# Substitutions in a minibinder against a Shewanella response regulator

The target is a response regulator from Shewanella, or possibly one domain of it.

Target sequence: MTHRVLIVDDNRISRDTLQDLLTSAGWETEVRDNGIQALQACEQQTFDAVITGFFMPIIDGPHLLGLLKSNPRHQSMPVVMLSTRSFDEVSRHANAEQLAFFMNKPLNCDARQQLVERLTAVVVATKEKAA

Starting minibinder sequence: SKALRRIKEEQEREEEKLHAKYRKKVYGYLRLIEAVKKSKKLSEKEKKARIDEYWAIRNGLHDIVEKKLKKIRARFARRIRAL

Predicted structure:
């Protein structure tokens, strides 16, 4: 079974890097460059997970997380955040505890492999609970 | 640099005010979309057309904010260079 991930980041290099990484690992990927289009994508399609950046215009990562988690259709879907900011800074936002996990950018080679492994594990765990 | 940090903090505050203003507009469109989905008066074709229109308007807000952000960033870049 192929997993589907929505990648949301306003930086093109970050989006391309993540898409290449997850596609190479066998994931189906969709990319959006802002939180507004990410919300639209989630209304139109089903994803097994969302990877979001922290800083984005209008609907940033924390607000996107809050909107997804307040919606019964998406509240069980894992949301992962990648940021150049420390987790201490990220955790001060009201919704941070609802993240499946957080990782700092930039991702070195080991961190990239770790991202794929952790994302797969949380998606599998989520699907097992729903079964 | 305390001066640099102060200028960057001012920039972050100004950018957040812009984002917050337009975020409220986006929340407004989200509520309108939900109302259309729940309508018993509209056909499914009419619902889709209205929802697509609201998404198009909402996506247009992103372009407006991007343009305004470029102006803010240019202004603060000039202040930083003047240090």
């Amino acid at each position: 079974m192929t997993h589907r991930v929505l990648i949301v980041d306003d930086n093109r290099i970050s989006r391309d890097t993540l898409q290449d990484l997850l596609t190479s690992a066998g994931w189906e990927t969709e990319v959006r460059d802002n939180g507004i289009q990410a919300l639209q994508a989630c209304e139109q399609q089903t994803f097994d997970a969302v990877i979001t950046g922290f800083f984005m215009p209008i609907i940033d990562g924390p607000h996107l997380l809050g909107l997804l988690k307040s919606n019964p259709r998406h509240q069980s879907m894992p949301v992962v955040m990648l940021s150049t900011r420390s987790f201490d800074e990220v955790s001060r936002h009201a919704n941070a505890e609802q993240l499946a996990f957080f990782m700092n950018k930039p991702l070195n080679c080991d961190a990239r492999q770790q991202l794929v492994e952790r994302l797969t594990a949380v998606v599998v765990a989520t699907k097992e609970k729903a079964a | 640099s305390k001066a640099l940090r102060r200028i960057k903090e001012e920039q972050e505050r100004e950018e957040e005010k812009l984002h917050a203003k337009y975020r409220k507009k986006v929340y407004g469109y989200l509520r309108l979309i939900e109302a259309v989905k729940k309508s018993k008066k509209l056909s499914e074709k009419e619902k889709k057309a209205r929802i697509d229109e609201y998404w198009a308007i909402r996506n247009g807000l992103h372009d407006i904010v991007e343009k305004k952000l470029k102006k803010i960033r240019a202004r603060f870049a000039r202040r930083i260079r003047a240090l």

All structures here are computed, so every effect on binding is a prediction rather than a measurement.

## R to H at position 23

Changing R to H at position 23 is predicted to weaken binding greatly. In the starting design, R23 on the binder's first helix hydrogen-bonds to the backbone of target I58 and lies against target I58, I59 and H63. With histidine, the model cannot place the binder reliably. Arginine combines a long aliphatic stem with a hydrogen-donating tip, and the shorter ring probably cannot fill both roles. The starting design remains the current lead.

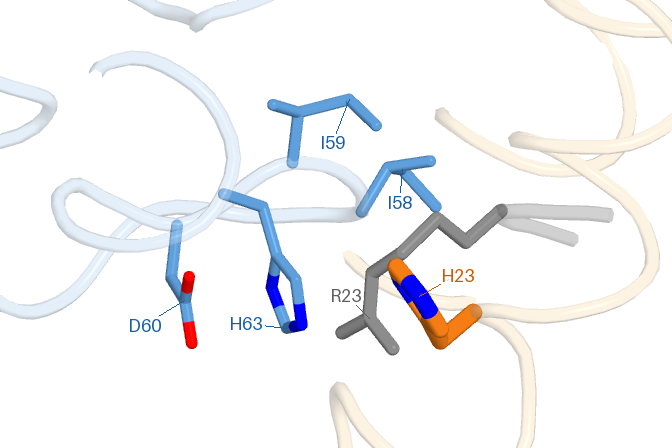
R to H at binder position 23 beside target I58, I59, D60 and H63, with the old side chain gray, the new one orange and target residues blue. Each close-up shows one of several predicted models, with close polar atoms joined by dashes; only those that persist from model to model count as bonds in the text.

## Y to I at position 22

With Y to I at position 22, predicted affinity falls below that of the current lead. Both side chains rest on target I58 from the first helix, so the contact itself survives. A broad aromatic face may cover this isoleucine better than a compact, branched side chain does. Y22 stays.

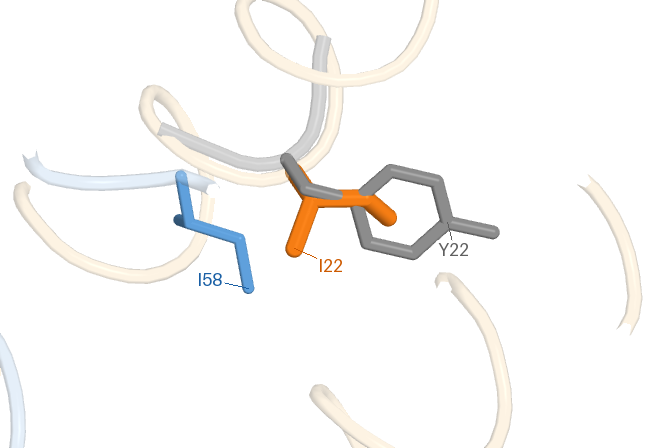
Y to I at binder position 22, with target I58.

## H to N at position 19

On this prediction, H to N at position 19 would make binding stronger. Like the histidine, N19 on the first helix sits against target P57 and I58 and hydrogen-bonds to the I58 backbone. Elsewhere, binder H62 loses its packing with target P57. These contacts do not explain the gain, though a small amide may fit the loop's backbone more comfortably than a ring. This candidate becomes the current lead.

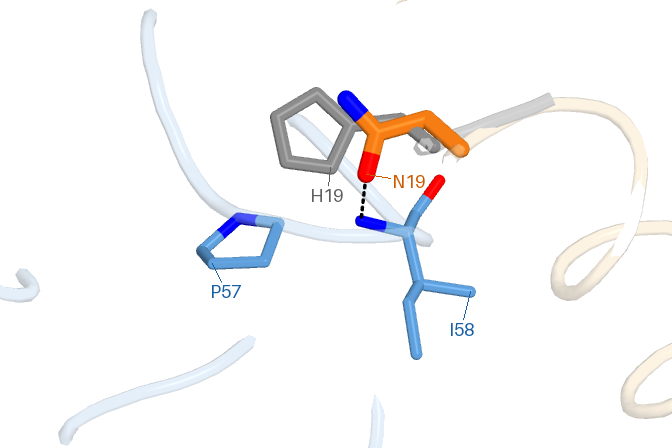
H to N at binder position 19, with target P57 and I58.

## V to A at position 65 and E to D at position 66

The candidate carrying V to A at position 65 and E to D at position 66 is predicted to bind less strongly than the current lead. Both positions lie on the second helix. A65 still meets target I58, as the valine does, while D66 gives up the glutamate's faint contact with target P57. Binder R23 gains a hydrogen bond to target H63, and binder H62 gains packing with target I36. Both substitutions shorten a side chain, but the decline cannot be assigned to either. Neither is kept.

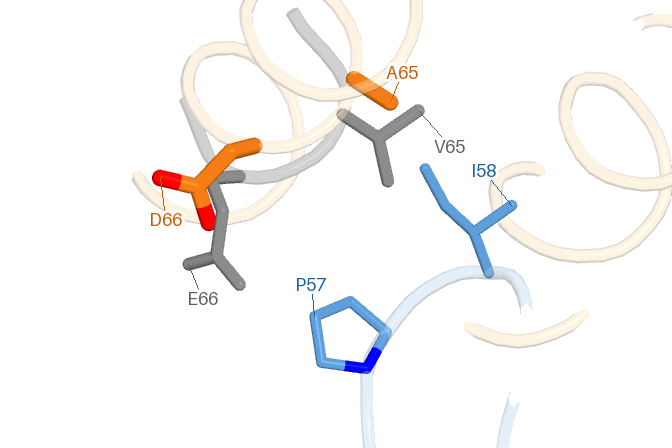
V to A at binder position 65 and E to D at position 66, with target P57 and I58.

## R to K at position 23 and V to I at position 26

Together, R to K at position 23 and V to I at position 26 are expected to make the binder hold the target far less tightly. In the current lead, R23 bonds to the backbone of target I58 and packs against target I59 and H63, while V26, a turn along the helix, nestles against target I36 and I59. The candidate has no dependable modeled placement. Lysine keeps the charge but lacks arginine's flat, branched tip, and isoleucine may crowd the valine's site. Either could be responsible, and both are dropped.

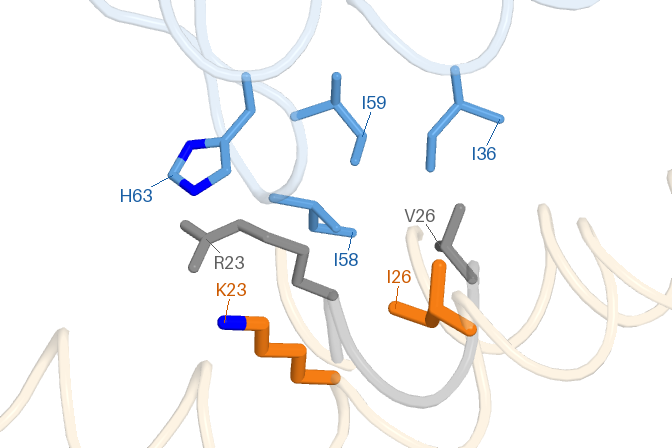
R to K at binder position 23 and V to I at position 26, laid onto the earlier design's pose, with target I36, I58, I59 and H63.

## Y to H at position 27 and N to D at position 59

Set against the current lead, Y to H at position 27 with N to D at position 59 gives weaker predicted binding. H27 keeps the tyrosine's contact with target L67, but offers that leucine a more polar partner. On the second helix, N59 hydrogen-bonds to target Q40, whereas D59 only grazes target I36, Q37 and Q40. Binder L30 picks up contact with target L39. The added polarity and the lost bond are both plausible costs, and the pair does not separate them. The current lead is unchanged.

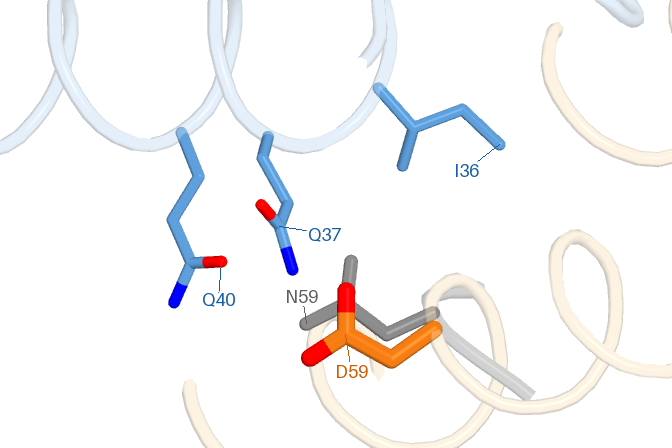
N to D at binder position 59, with target I36, Q37 and Q40.

## R to H at position 50

The expected effect of R to H at position 50 is to leave binding about as it is. Neither side chain makes a lasting contact with the target from this part of the second helix, which probably explains the indifference. R50 stays.

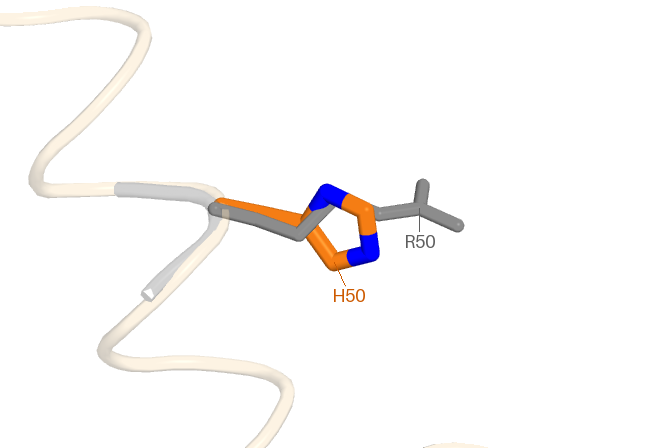
R to H at binder position 50, with no target residue close enough to be drawn.

## R to M at position 58 and L to F at position 61

With R to M at position 58 and L to F at position 61, predicted affinity rises far above that of the current lead. Before and after, these second-helix residues make only glancing contact: binder position 58 with target I36, and binder position 61 with target I58. The contacts therefore do not account for so large a gain. Removing a charge beside one isoleucine and adding an aromatic ring beside another may suit this nonpolar surface, or may steady the binder's own helices. Neither substitution can be credited alone, and both enter the new current lead.

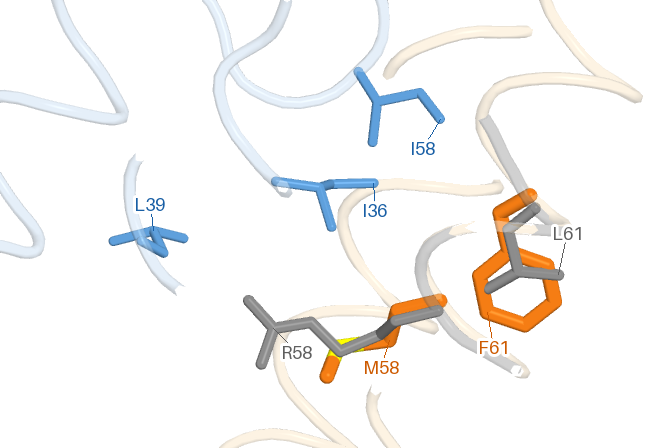
R to M at binder position 58 and L to F at position 61, with target I36, L39 and I58.

## K to H at position 37 and M to L at position 58

On this prediction, K to H at position 37 with M to L at position 58 would make little difference to binding. K37, on the first helix, forms a salt bridge with target E43, and H37 replaces it with a hydrogen bond. L58 brushes target I36 just as the methionine does. Barring effects that cancel, the charge pair seems dispensable and the two nonpolar side chains seem interchangeable. The current lead keeps K37 and M58.

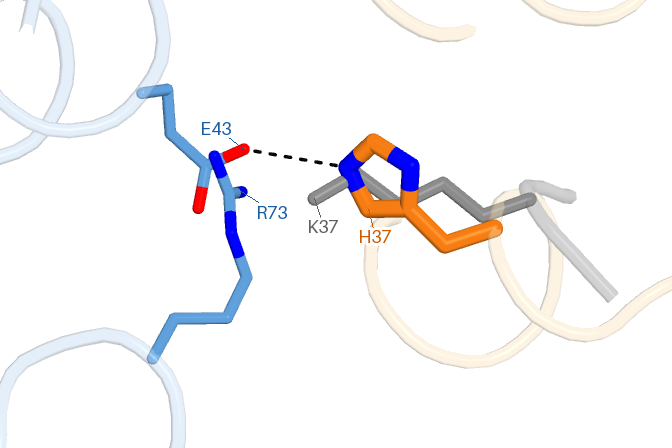
K to H at binder position 37, with target E43 and R73.

## Y to L at position 27 and F to W at position 61

The candidate with Y to L at position 27 and F to W at position 61 is predicted to bind about as strongly as the current lead. L27 takes over the packing against target L67, W61 remains at the fringe of target I58, and binder V26 adds contact with that same isoleucine. Position 27 apparently needs no aromatic ring to meet a leucine, and position 61 seems to have room for a larger one. Neither substitution is adopted.

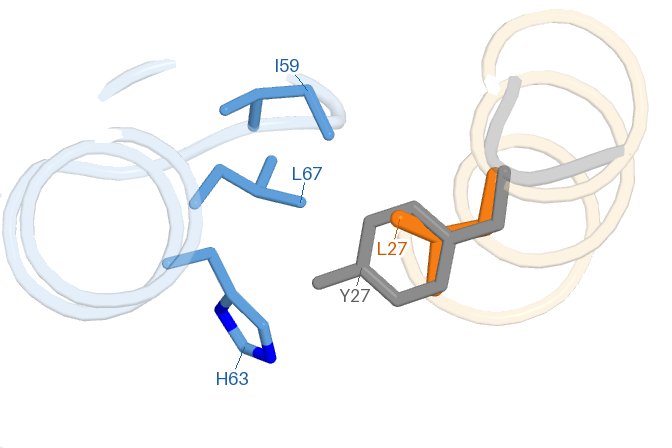
Y to L at binder position 27, with target I59, H63 and L67.

## Y to L at position 27 and V to A at position 65

Combining Y to L at position 27 with V to A at position 65 is expected to leave the target bound about as tightly. L27 again lies against target L67, A65 retains contact with target I58, and binder V26 again reaches that isoleucine. Alanine at position 65 is thus tolerated here. This casts some suspicion on D66 in the earlier pair, although the surrounding sequence differs and the comparison is not clean. Y27 and V65 stay.

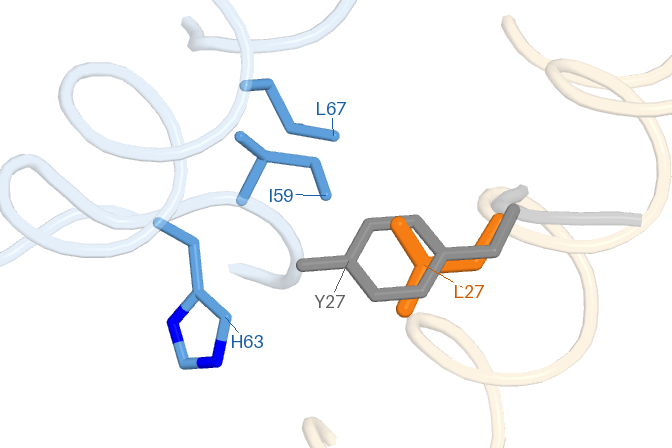
Y to L at binder position 27, with target I59, H63 and L67.

## K to R at position 37

Against the current lead, K to R at position 37 gives roughly equivalent predicted binding. R37 preserves the salt bridge to target E43 but also comes near the like charge of target R73, while binder E34 gains a salt bridge to R73. The added attraction and repulsion may offset each other, or both may count for little. K37 is retained.

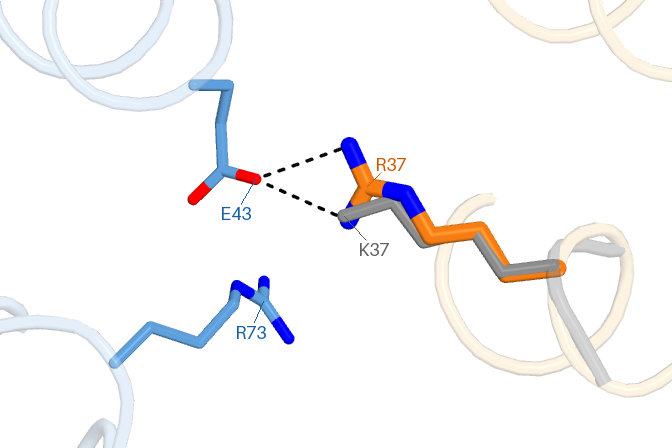
K to R at binder position 37, with target E43 and R73.

## Y to W at position 22

What Y to W at position 22 does to predicted binding is leave it essentially intact. W22 rests on target I58 as the tyrosine does, and binder R23 gains a hydrogen bond to target H63. Alongside the predicted loss with isoleucine, this suggests that the position benefits from an aromatic face, with no further reward for a larger one. Y22 stays.

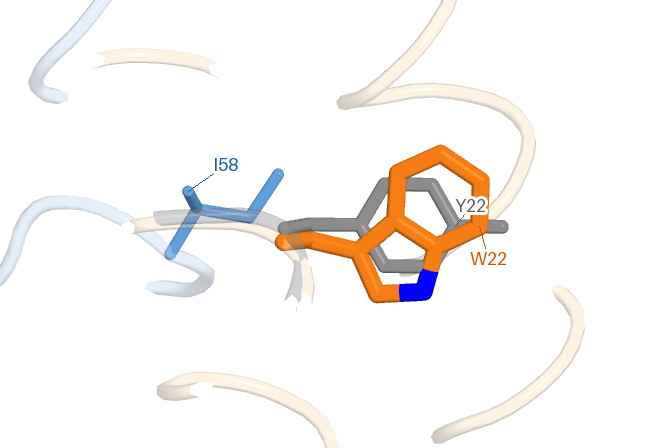
Y to W at binder position 22, with target I58.

## E to N at position 66

With E to N at position 66, predicted affinity approximately matches that of the current lead. Both side chains merely skim target P57. Proline offers no charge to pair with, so the glutamate's charge probably contributes little here. The substitution is not carried forward.

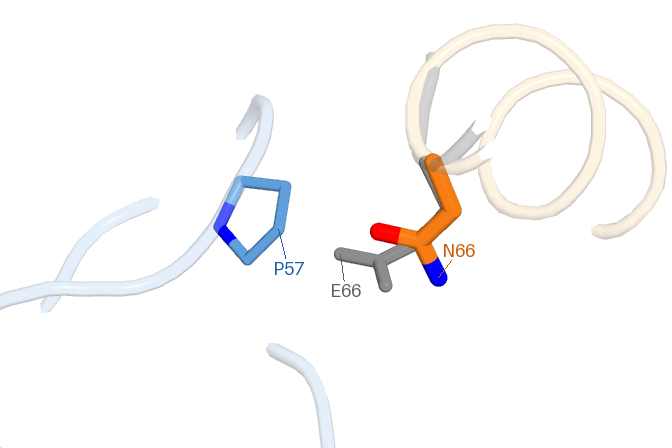
E to N at binder position 66, with target P57.

## E to K at position 66

On this prediction, E to K at position 66 would make binding no different to speak of. The lysine loses even the light touch on target P57. Tolerance of a reversed charge suggests a peripheral position, and leaves the earlier decline with A65 and D66 without a clear explanation. E66 remains.

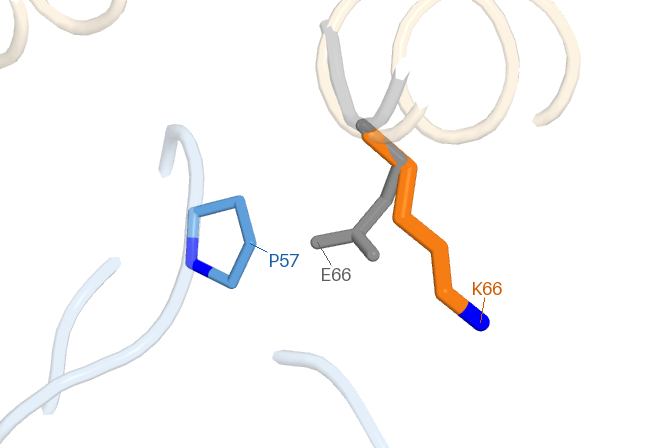
E to K at binder position 66, with target P57.

## K to D at position 37

The candidate with K to D at position 37 is expected to bind about as strongly as the current lead. The salt bridge to target E43 disappears, and D37 makes no persistent target contact. Since lysine, arginine, histidine and aspartate all appear in similarly performing designs, this bridge probably adds little, as is common for charge pairs exposed to water. K37 stays.

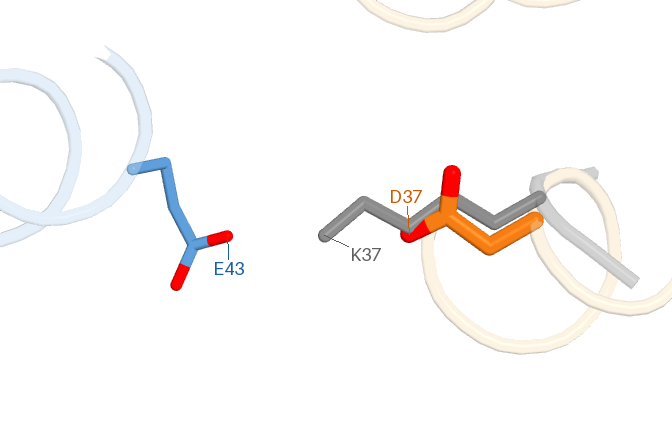
K to D at binder position 37, with target E43.

## The resulting design

The best design overall carries H to N at position 19, R to M at position 58 and L to F at position 61. It is predicted to bind far more strongly than the starting design, and its interface is modeled with confidence.

Final sequence: SKALRRIKEEQEREEEKLNAKYRKKVYGYLRLIEAVKKSKKLSEKEKKARIDEYWAIMNGFHDIVEKKLKKIRARFARRIRAL

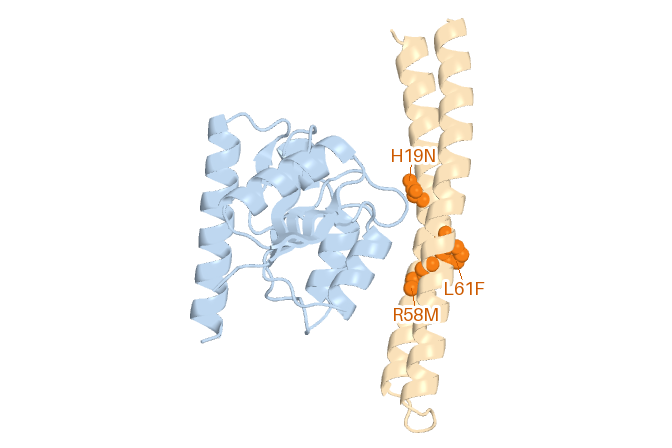
The whole final complex, with the target pale blue, the binder pale orange and the side chains that differ from the start as orange spheres.

## What this target wants from a binder

The predictions favor a binder that covers the target's loop at P57, I58 and I59 and the adjoining helical residues I36, L39 and L67 with largely nonpolar surface, while hydrogen-bonding to the backbone of target I58. On the binder, arginine at position 23 and asparagine at position 19 supply that bonding. Position 22 favors an aromatic ring, and position 27 appears to accept tyrosine or leucine.

The largest predicted gain comes from pairing a nonpolar residue at binder position 58 with an aromatic one at 61, though their separate shares are unknown. Binder V26, L30, W55, H62, V65 and L69 complete the packing, and binder N59 bonds to target Q40, but none is tested alone. Binder positions 37, 50 and 66 tolerate changes of charge with no evident benefit.

The predictions argue most clearly against histidine at binder position 23 and also disfavor isoleucine at 22. Three pairs are likewise best avoided: K23 with I26 above all, then H27 with D59, and A65 with D66.